Researcher: The binder covers a patch of helix and loop on an HPt domain-containing protein from Vitreoscilla filiformis. It is an antibody Fv, numbered sequentially along each chain.

Target: MFVLLAFAIMNSSPYGSSALPDDRPPATGLALDPVVLKDLQRLQPRDGVAFVNRLLRLYRDTLDKHQQAISTAWATRHFRVIQDSAHTLKSASANIGARELAEVCHALEQALRHEHWDEASRWVAPCLDTLRRTTEAVDALLGRPV

Starting design: VH: EVQLQQSGAELVKPGASVKLSCTASGFTFTDYYMHWVKQRPEQGLEWIGRIDPKDGDTKYDPKFQGKATITADTSSNTAYLQLSSLTSEDTAVYYCARLFPERYWGQGTTLTVSS VL: DIVLTQSQKFMSTSVGDRVSVTCKASQNVGKNLAWYQQKPGQSPKALIYSASNRESGVPDRFTGSGSGTDFTLTISNVQSEDLAEYFCQQQYRGPVTFGGGTKLEIK

Predicted structure:
């Protein structure tokens, strides 16, 4: 219930443009935007820190599920699974402030929606790498071992 | 084995409508777009449009907007092409096809519009 | 619409020869170009996707090359069963379009 409610609050990604990893500078900032996290904290003025930590835990489970789904589906050529996972990750990542992951997922989703094999094959590895780095950032925020 | 089995040849009169079918087997129907393509000897292959069977979303070549309607029935794994207000220009072989990631074509349905 | 032009409508060759079928796109399509073979009375059969990748089961004598606007399907060691029409296709931008075709005759 909280996963659906939390992700439903933010219906669309502000990241609508197609940006390829090889066409833009490497991300050098934080994997999670602290301004977005602070804004989320303000939605629960009394219990905002606990609220954000709950959102991060739900997001962490989402990251793990979809990293496995994308990796397995690429190896087995189940591309609809990748398209659906990238779609979900794009929205969830935008809502929690994981801008880089949202952008890579958008690019991967778009390549698959347009049935562009060459473009999809270029985005999978960057997506999985960004997933790993985003997971590490979430774990650091939750005080978990990396 | 992937197969796309199309309905049989049609002979119809001008002004009528027709509904052609394409039944998929050997893959999960809702995981792939289904495309429709028209072939005439002098005009070659012309893409009509495609449907995503998962949600019914369609795209059409503007030349076929208003002429063609693509639908899908997920319970029977069947895509349909309906052609309205038939004229002699609609006489052609019509194919369904899956174009991604592998390419499979149905055997084609010959439509003849005879005045 | 992206127009695909196959300037040679007919080509004639002999068994054992090497032949090249060309396709020119009116706009840059990157590597989003496929090649099909169609034998008389049959549906199209895919040979090449993404400009140069062979489909499963396609003999090594079929090779694709090119990117951007200029593409080539090369058939080395032509066989009698290669008698067919050959089409290019793009799906880089809607609508999906096809080349006009090149009919290959074998002596």
């Amino acid at each position: 219930m909280f996963v659906l409610l939390a992700f439903a609050i933010m219906n669309s990604s502000p990241y609508g443009s197609s940006a390829l990893p090889d066409d833009r500078p490497p991300a050098t900032g934080l994997a999670l935007d602290p301004v977005v996290l602070k804004d989320l904290q303000r939605l629960q003025p009394r219990d905002g820190v606990a609220f954000v930590n709950r959102l991060l835990r739900l997001y962490r489970d989402t990251l793990d599920k979809h990293q496995q789904a994308i990796s397995t589906a690429w190896a087995t050529r189940h591309f609809r699974v990748i398209q659906d996972s990238a779609h979900t990750l794009k929205s969830a990542s935008a809502n929690i402030g994981a801008r880089e992951l949202a952008e890579v997922c958008h690019a991967l989703e778009q390549a698959l929606r347009h049935e562009h094999w060459d473009e999809a094959s270029r985005w999978v590895a960057p997506c999985l790498d960004t997933l790993r780095r985003t997971t590490e950032a979430v774990d650091a925020l939750l005080g978990r071992p990396v | 084995e992937v197969q796309l089995q199309q309905s049989g040849a049609e002979l119809v009169k001008p002004g009528a409508s027709v509904k052609l079918s394409c039944t998929a087997s050997g893959f999960t129907f809702t995981d792939y777009y289904m495309h429709w393509v028209k072939q005439r000897p002098e005009q070659g292959l012309e893409w009509i449009g495609r449907i995503d069977p998962k949600d019914g979303d369609t795209k059409y070549d503007p030349k076929f907007q208003g002429k063609a309607t693509i639908t899908a029935d997920t319970s029977s794994n069947t895509a349909y092409l309906q052609l309205s207000s038939l004229t002699s220009e609609d006489t052609a072989v019509y194919y369904c096809a899956r174009l991604f990631p592998e390419r499979y074509w149905g055997q084609g349905t010959t439509l003849t519009v005879s005045s | 619409d992206i127009v695909l032009t196959q300037s040679q409508k007919f080509m004639s060759t002999s068994v054992g020869d090497r032949v090249s079928v060309t396709c020119k796109a009116s706009q840059n399509v990157g590597k989003n170009l496929a090649w099909y073979q169609q034998k008389p009375g049959q549906s199209p059969k895919a040979l090449i996707y993404s400009a140069s990748n062979r489909e499963s089961g396609v003999p090594d004598r079929f090779t694709g090359s090119g990117s951007g606007t200029d593409f080539t399907l090369t058939i080395s060691n032509v066989q009698s069963e290669d008698l067919a029409e050959y089409f290019c296709q793009q799906q880089y931008r809607g609508p999906v379009t096809f080349g006009g075709g090149t009919k290959l005759e074998i002596k």

What does that surface offer?

Modeller: One stretch of the target presents Arg77, Phe79, Arg80 and Asp84, and another runs from Leu112 to Glu119, including Glu115, His116 and Trp117. Aromatic rings sit among charges of both signs. All structures and binding outcomes here are computational predictions, not assay results. Each trial is compared with the baseline, the best design so far.

Researcher: The first trial combines heavy-chain L99Q and light-chain Y49D. What happens?

Modeller: The pair is predicted to bind far worse. Heavy-chain Leu99 has no stable target contact, while light-chain Tyr49, a framework residue, lies against target Trp117. The variant has no reliable pose, so its new contacts are unknown. Replacing a ring with a small acid could cost packing, but either mutation may be responsible.

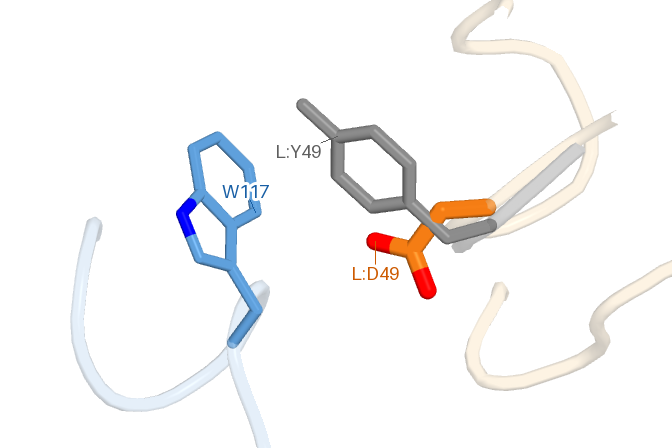
Light-chain Y49D near Trp117, overlaid on the baseline pose, with the old side chain gray, the new one orange and target residues blue. In every panel, a dashed line is a polar contact in that particular model; the text follows the consensus of the predictions, so the two can differ.

Researcher: What about heavy-chain P101K?

Modeller: Predicted binding is greatly reduced. Pro101 in CDR-H3 rests on target Phe79, and with lysine the model cannot place the binder confidently. Proline offers a compact nonpolar surface and restrains the loop, and a flexible, charged lysine probably does neither job.

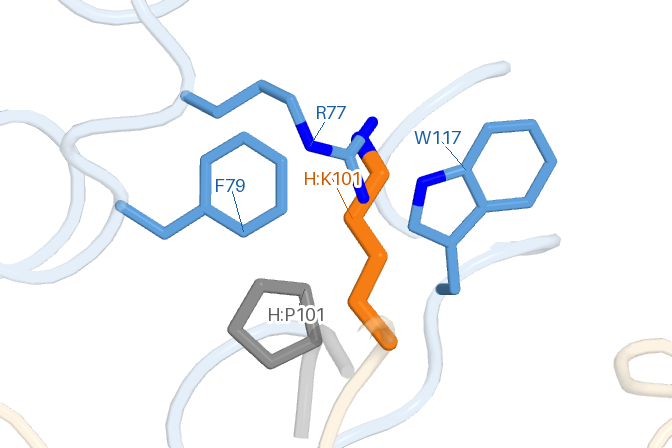
Heavy-chain P101K overlaid on the baseline pose, with target Arg77, Phe79 and Trp117.

Researcher: And heavy-chain E102L with light-chain Y92R?

Modeller: Together they are expected to hurt badly. Heavy-chain Glu102 forms a salt bridge with target Arg77, which leucine cannot make. Light-chain Tyr92 in CDR-L3 lies against target His116 and hydrogen-bonds to it through its own backbone. No dependable pose emerges, and the two effects cannot be separated.

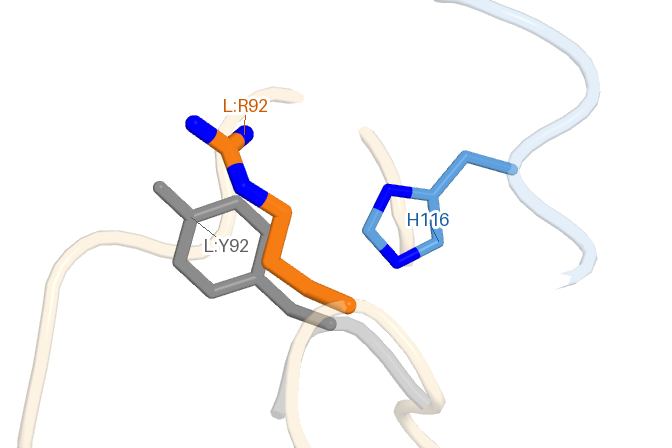
Light-chain Y92R overlaid on the baseline pose, with target His116.

Researcher: How does heavy-chain K54E fare?

Modeller: It is much less likely to bind, by the model. Lys54 in CDR-H2 makes a salt bridge with target Asp84 while sitting near the like charge of target Arg80. Glutamate might seem to suit that arginine, yet the pose becomes uncertain. I infer that pairing with Asp84 matters more, and an acid would repel it.

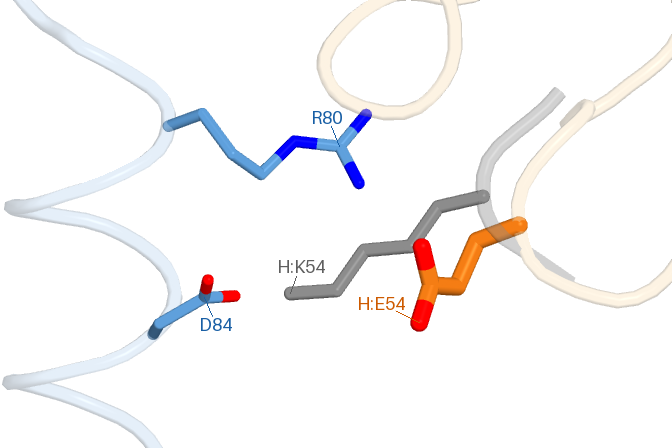
Heavy-chain K54E overlaid on the baseline pose, with target Arg80 and Asp84.

Researcher: What does heavy-chain Y33F do?

Modeller: It is predicted to impair binding severely. Tyr33 in CDR-H1 packs against target Arg113 and Glu115 and hydrogen-bonds to the Arg113 backbone. Phenylalanine keeps the ring but gives no trustworthy pose, which suggests that the hydroxyl is an important anchor.

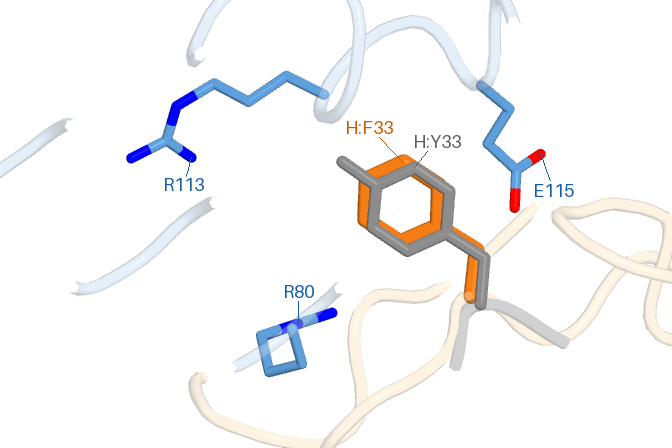
Heavy-chain Y33F overlaid on the baseline pose, with target Arg80, Arg113 and Glu115.

Researcher: Suppose heavy-chain K54S and P101D go in together?

Modeller: Predicted binding falls sharply, and the binder's placement is unresolved. Serine cannot replace the Lys54 salt bridge to target Asp84, and aspartate puts a charge where Pro101 meets target Phe79. Either could account for the loss.

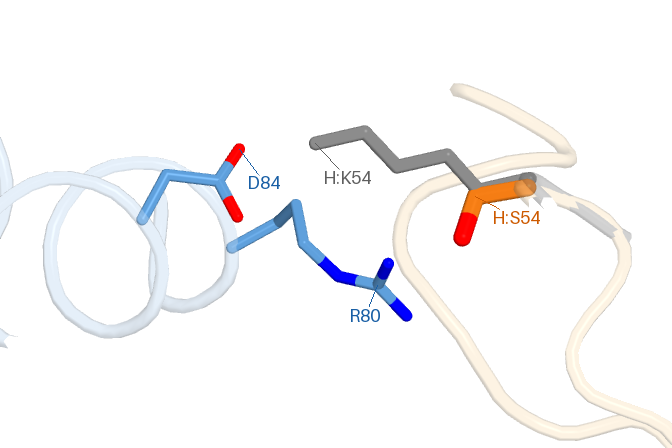
Heavy-chain K54S overlaid on the baseline pose, with target Arg80 and Asp84.

Researcher: What comes of heavy-chain E102R?

Modeller: That variant is predicted to bind much worse, with no settled pose. The mutation turns the salt-bridge partner of target Arg77 into another positive charge, so attraction presumably becomes repulsion.

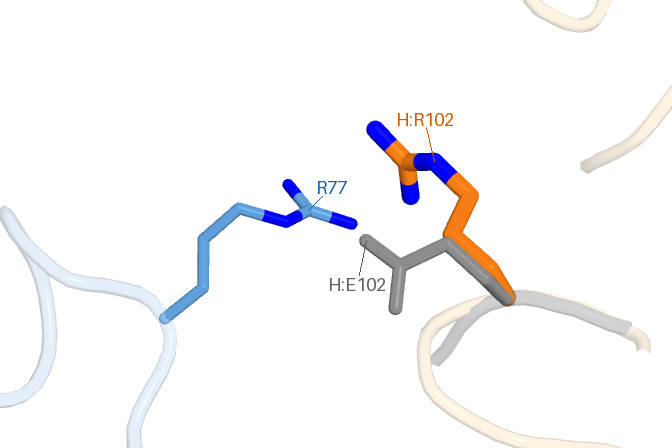
Heavy-chain E102R overlaid on the baseline pose, with target Arg77.

Researcher: How about heavy-chain F100L with light-chain N53L?

Modeller: The combination is expected to hurt considerably. Heavy-chain Phe100 in CDR-H3 nestles against target Phe79, Leu112, Glu115 and Trp117, whereas light-chain Asn53 in CDR-L2 only grazes Trp117. The variant cannot be positioned reliably. Losing the phenylalanine is the likelier cause, though this trial does not isolate it.

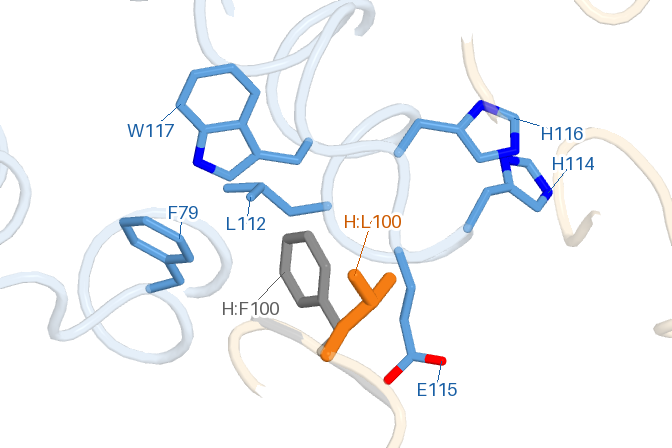
Heavy-chain F100L overlaid on the baseline pose, with target residues including Phe79, Leu112, Glu115 and Trp117.

Researcher: And heavy-chain F100W?

Modeller: Predicted binding is strongly reduced. Tryptophan stays aromatic, but no convincing pose results. Phe100 touches both stretches of the target, and the space between target Phe79 and Trp117 may not accommodate a larger double ring.

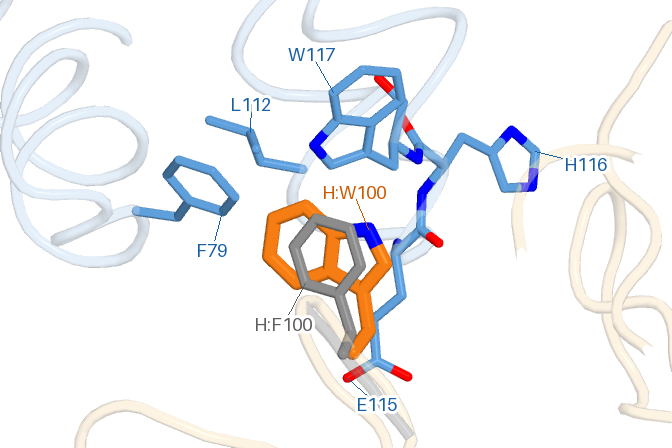
Heavy-chain F100W overlaid on the baseline pose, with target residues including Phe79, Leu112, Glu115 and Trp117.

Researcher: What is the result for light-chain Y92F?

Modeller: It is far less likely to bind, by the model, and its pose is uncertain. Phenylalanine should be able to keep both the ring packing and the backbone hydrogen bond that Tyr92 makes with target His116. The hydroxyl seems to matter, but the contacts do not show why.

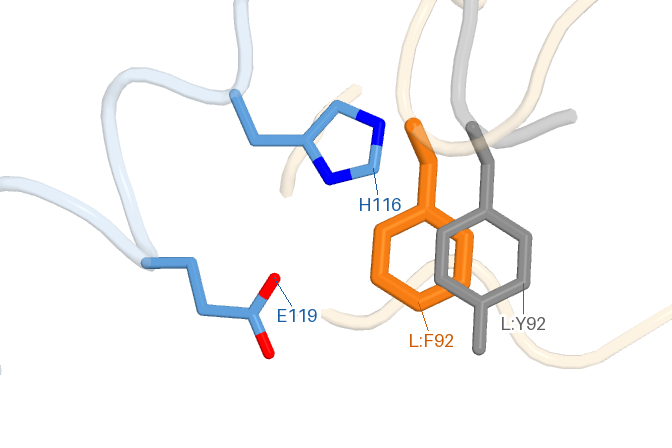
Light-chain Y92F overlaid on the baseline pose, with target His116 and Glu119.

Researcher: What about heavy-chain F100L alone?

Modeller: It is predicted to bind far worse, again without a reliable pose, so light-chain N53L is not needed for that loss. With smaller leucine and larger tryptophan both disfavored, the site around target Phe79 and Trp117 appears to select for phenylalanine's size and flat shape.

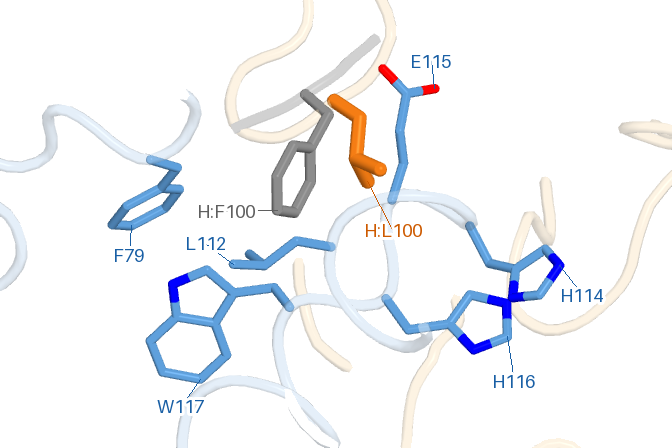
Heavy-chain F100L overlaid on the baseline pose, with target residues including Phe79, Leu112, Glu115 and Trp117.

Researcher: How do heavy-chain K54R and light-chain E55Q fare together?

Modeller: Predicted binding is improved, and both mutations enter the baseline. Heavy-chain Arg54 keeps the salt bridge to target Asp84 and now packs against target Arg80, as flat guanidinium groups can despite their like charge. Light-chain position 55 in CDR-L2 has no lasting target contact before or after, but loses a negative charge.

Elsewhere, heavy-chain Pro101 gains contact with target Trp117, light-chain Lys31 with target Asp118, and light-chain Asn32 with target His116, while heavy-chain Asp31 leaves target Arg80. The Fv may sit a little differently, and neither mutation can take sole credit.

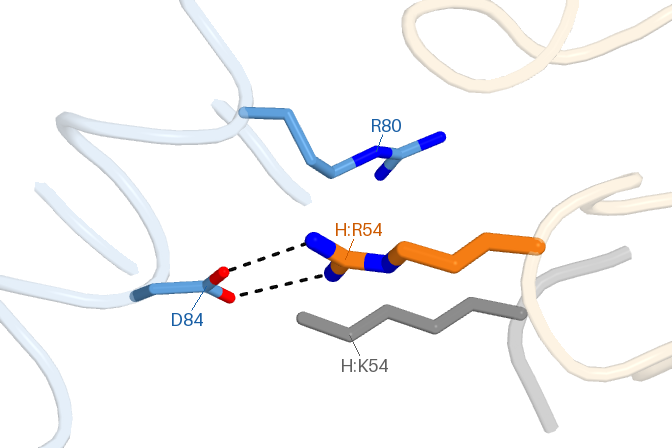
Heavy-chain K54R with target Arg80 and Asp84.

Researcher: What happens with light-chain Y49E and Y92H?

Modeller: They are predicted to impair binding heavily. Yet light-chain Glu49 still meets target Trp117, light-chain His92 keeps the packing and backbone hydrogen bond with target His116, and heavy-chain Asp31 returns to target Arg80. The contacts do not explain the loss. Perhaps these smaller, more polar side chains cover the target's rings less well than tyrosines.

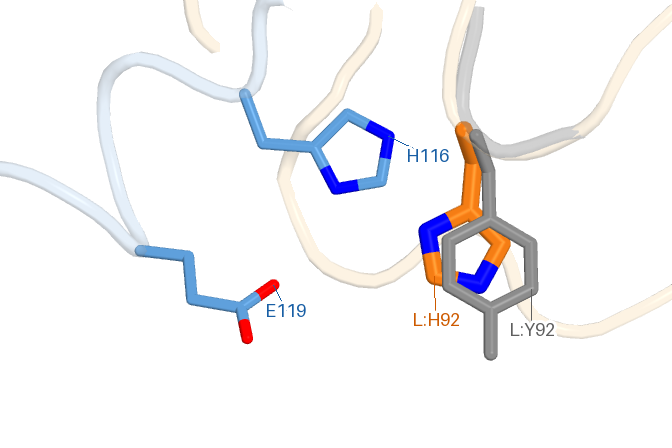
Light-chain Y92H with target His116 and Glu119.

Researcher: And heavy-chain Y33E with light-chain K31Y?

Modeller: This design is expected to bind much worse and has no clear pose. Glutamate removes the ring and hydroxyl that meet target Arg113, and brings an acid near target Glu115. The light-chain mutation removes a positive charge from CDR-L1 beside target Asp118. Both are plausible costs.

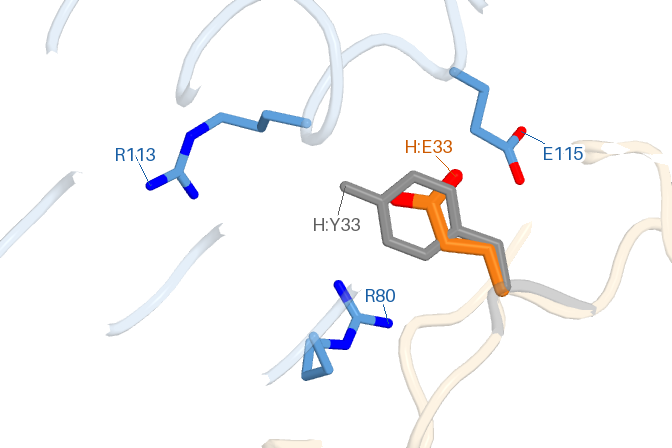
Heavy-chain Y33E overlaid on the baseline pose, with target Arg80, Arg113 and Glu115.

Researcher: What do light-chain S50H and Q91S do?

Modeller: Predicted binding drops steeply. Light-chain His50 keeps serine's contact with target Trp117 and adds packing and a hydrogen bond with target Asp118. However, light-chain Gln91 hydrogen-bonds to the backbone of target Glu115 and, through its own backbone, to target His116. Serine loses both bonds and merely brushes target His114 and His116.

Heavy-chain Tyr32 gains a hydrogen bond to the backbone of target Arg77, but light-chain Lys31 and Tyr49 lose their contacts with target Asp118 and Trp117. The new bonds apparently fail to compensate, though the blame cannot be assigned to one mutation.

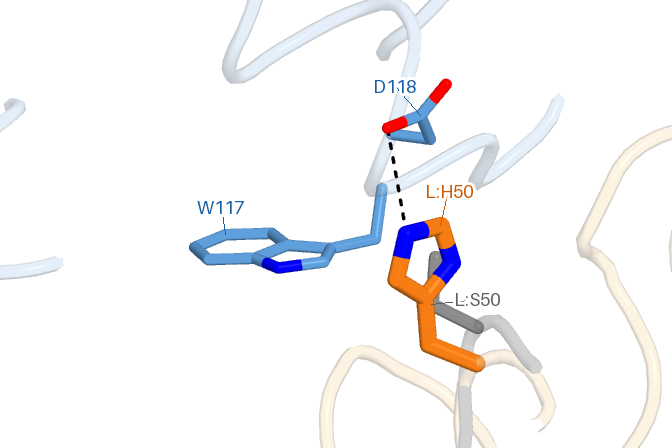
Light-chain S50H with target Trp117 and Asp118.

Researcher: What about heavy-chain R54E?

Modeller: It is expected to hurt greatly, and the pose is no longer dependable. Arginine's salt bridge to target Asp84 and its packing against target Arg80 are both at stake. As with K54E, an acid facing Asp84 is the likely problem.

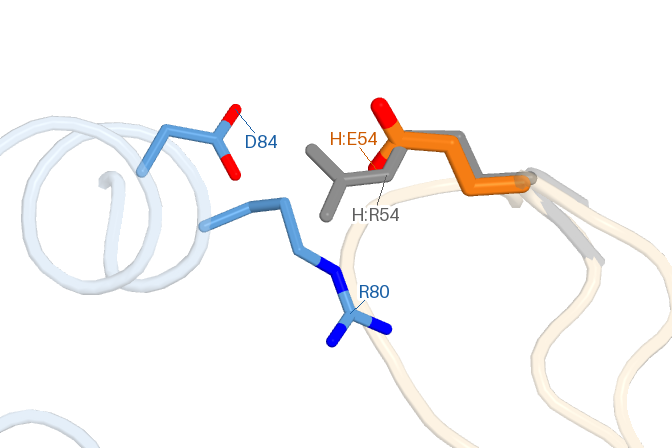
Heavy-chain R54E overlaid on the baseline pose, with target Arg80 and Asp84.

Researcher: How does heavy-chain R103H fare?

Modeller: It is predicted to bind better and joins the baseline. Neither side chain at this CDR-H3 position makes a stable target contact. Heavy-chain Asp31 regains target Arg80, but that also happens with light-chain Y49E and Y92H, so the contacts hardly explain the gain. An indirect effect on loop shape or charge is possible.

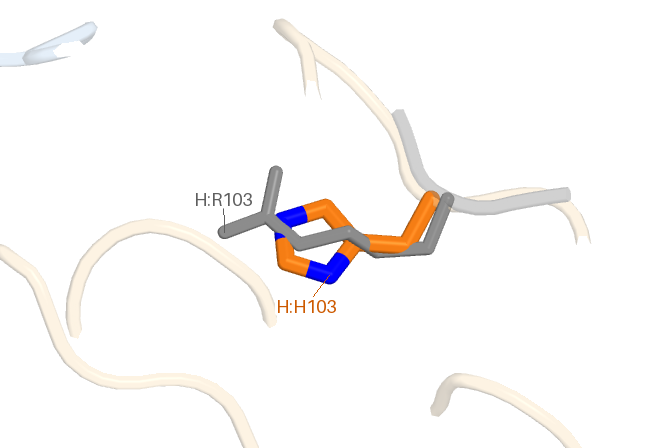
Heavy-chain R103H, with no target residue close enough to be drawn.

Researcher: Which design is best overall?

Modeller: The one carrying heavy-chain K54R and R103H with light-chain E55Q. It is predicted to bind far better than the start, and its modelled interface is confident.

Final design: VH: EVQLQQSGAELVKPGASVKLSCTASGFTFTDYYMHWVKQRPEQGLEWIGRIDPRDGDTKYDPKFQGKATITADTSSNTAYLQLSSLTSEDTAVYYCARLFPEHYWGQGTTLTVSS VL: DIVLTQSQKFMSTSVGDRVSVTCKASQNVGKNLAWYQQKPGQSPKALIYSASNRQSGVPDRFTGSGSGTDFTLTISNVQSEDLAEYFCQQQYRGPVTFGGGTKLEIK

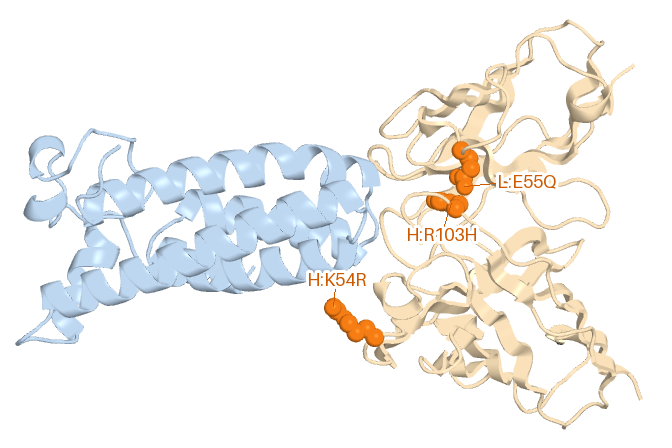
The final complex, with the target pale blue, the binder pale orange and side chains that differ from the start as orange spheres.

Researcher: What does this target want from a binder?

Modeller: The predictions favor heavy-chain Phe100 and Pro101 against target Phe79 and Trp117, and heavy-chain Tyr33 with its hydroxyl reaching the target Arg113 backbone. They favor a positive side chain at heavy-chain position 54 for target Asp84, arginine in the best design, and an acid at heavy-chain position 102 for target Arg77. That design also keeps heavy-chain Asp52 paired with target Arg80 and heavy-chain His35 bonded to target Glu115, though no trial changes them.

Light-chain Tyr92 is favored beside target His116. Light-chain Tyr49 and Gln91 also look worth keeping, on the weaker evidence of paired mutations. The predictions argue against reversing salt-bridge charges, resizing heavy-chain Phe100, putting a charge in place of heavy-chain Pro101, or removing the hydroxyl from heavy-chain Tyr33 or light-chain Tyr92. The modelled gains come from keeping those contacts while making a conservative swap and changing residues that have no stable contact with the target.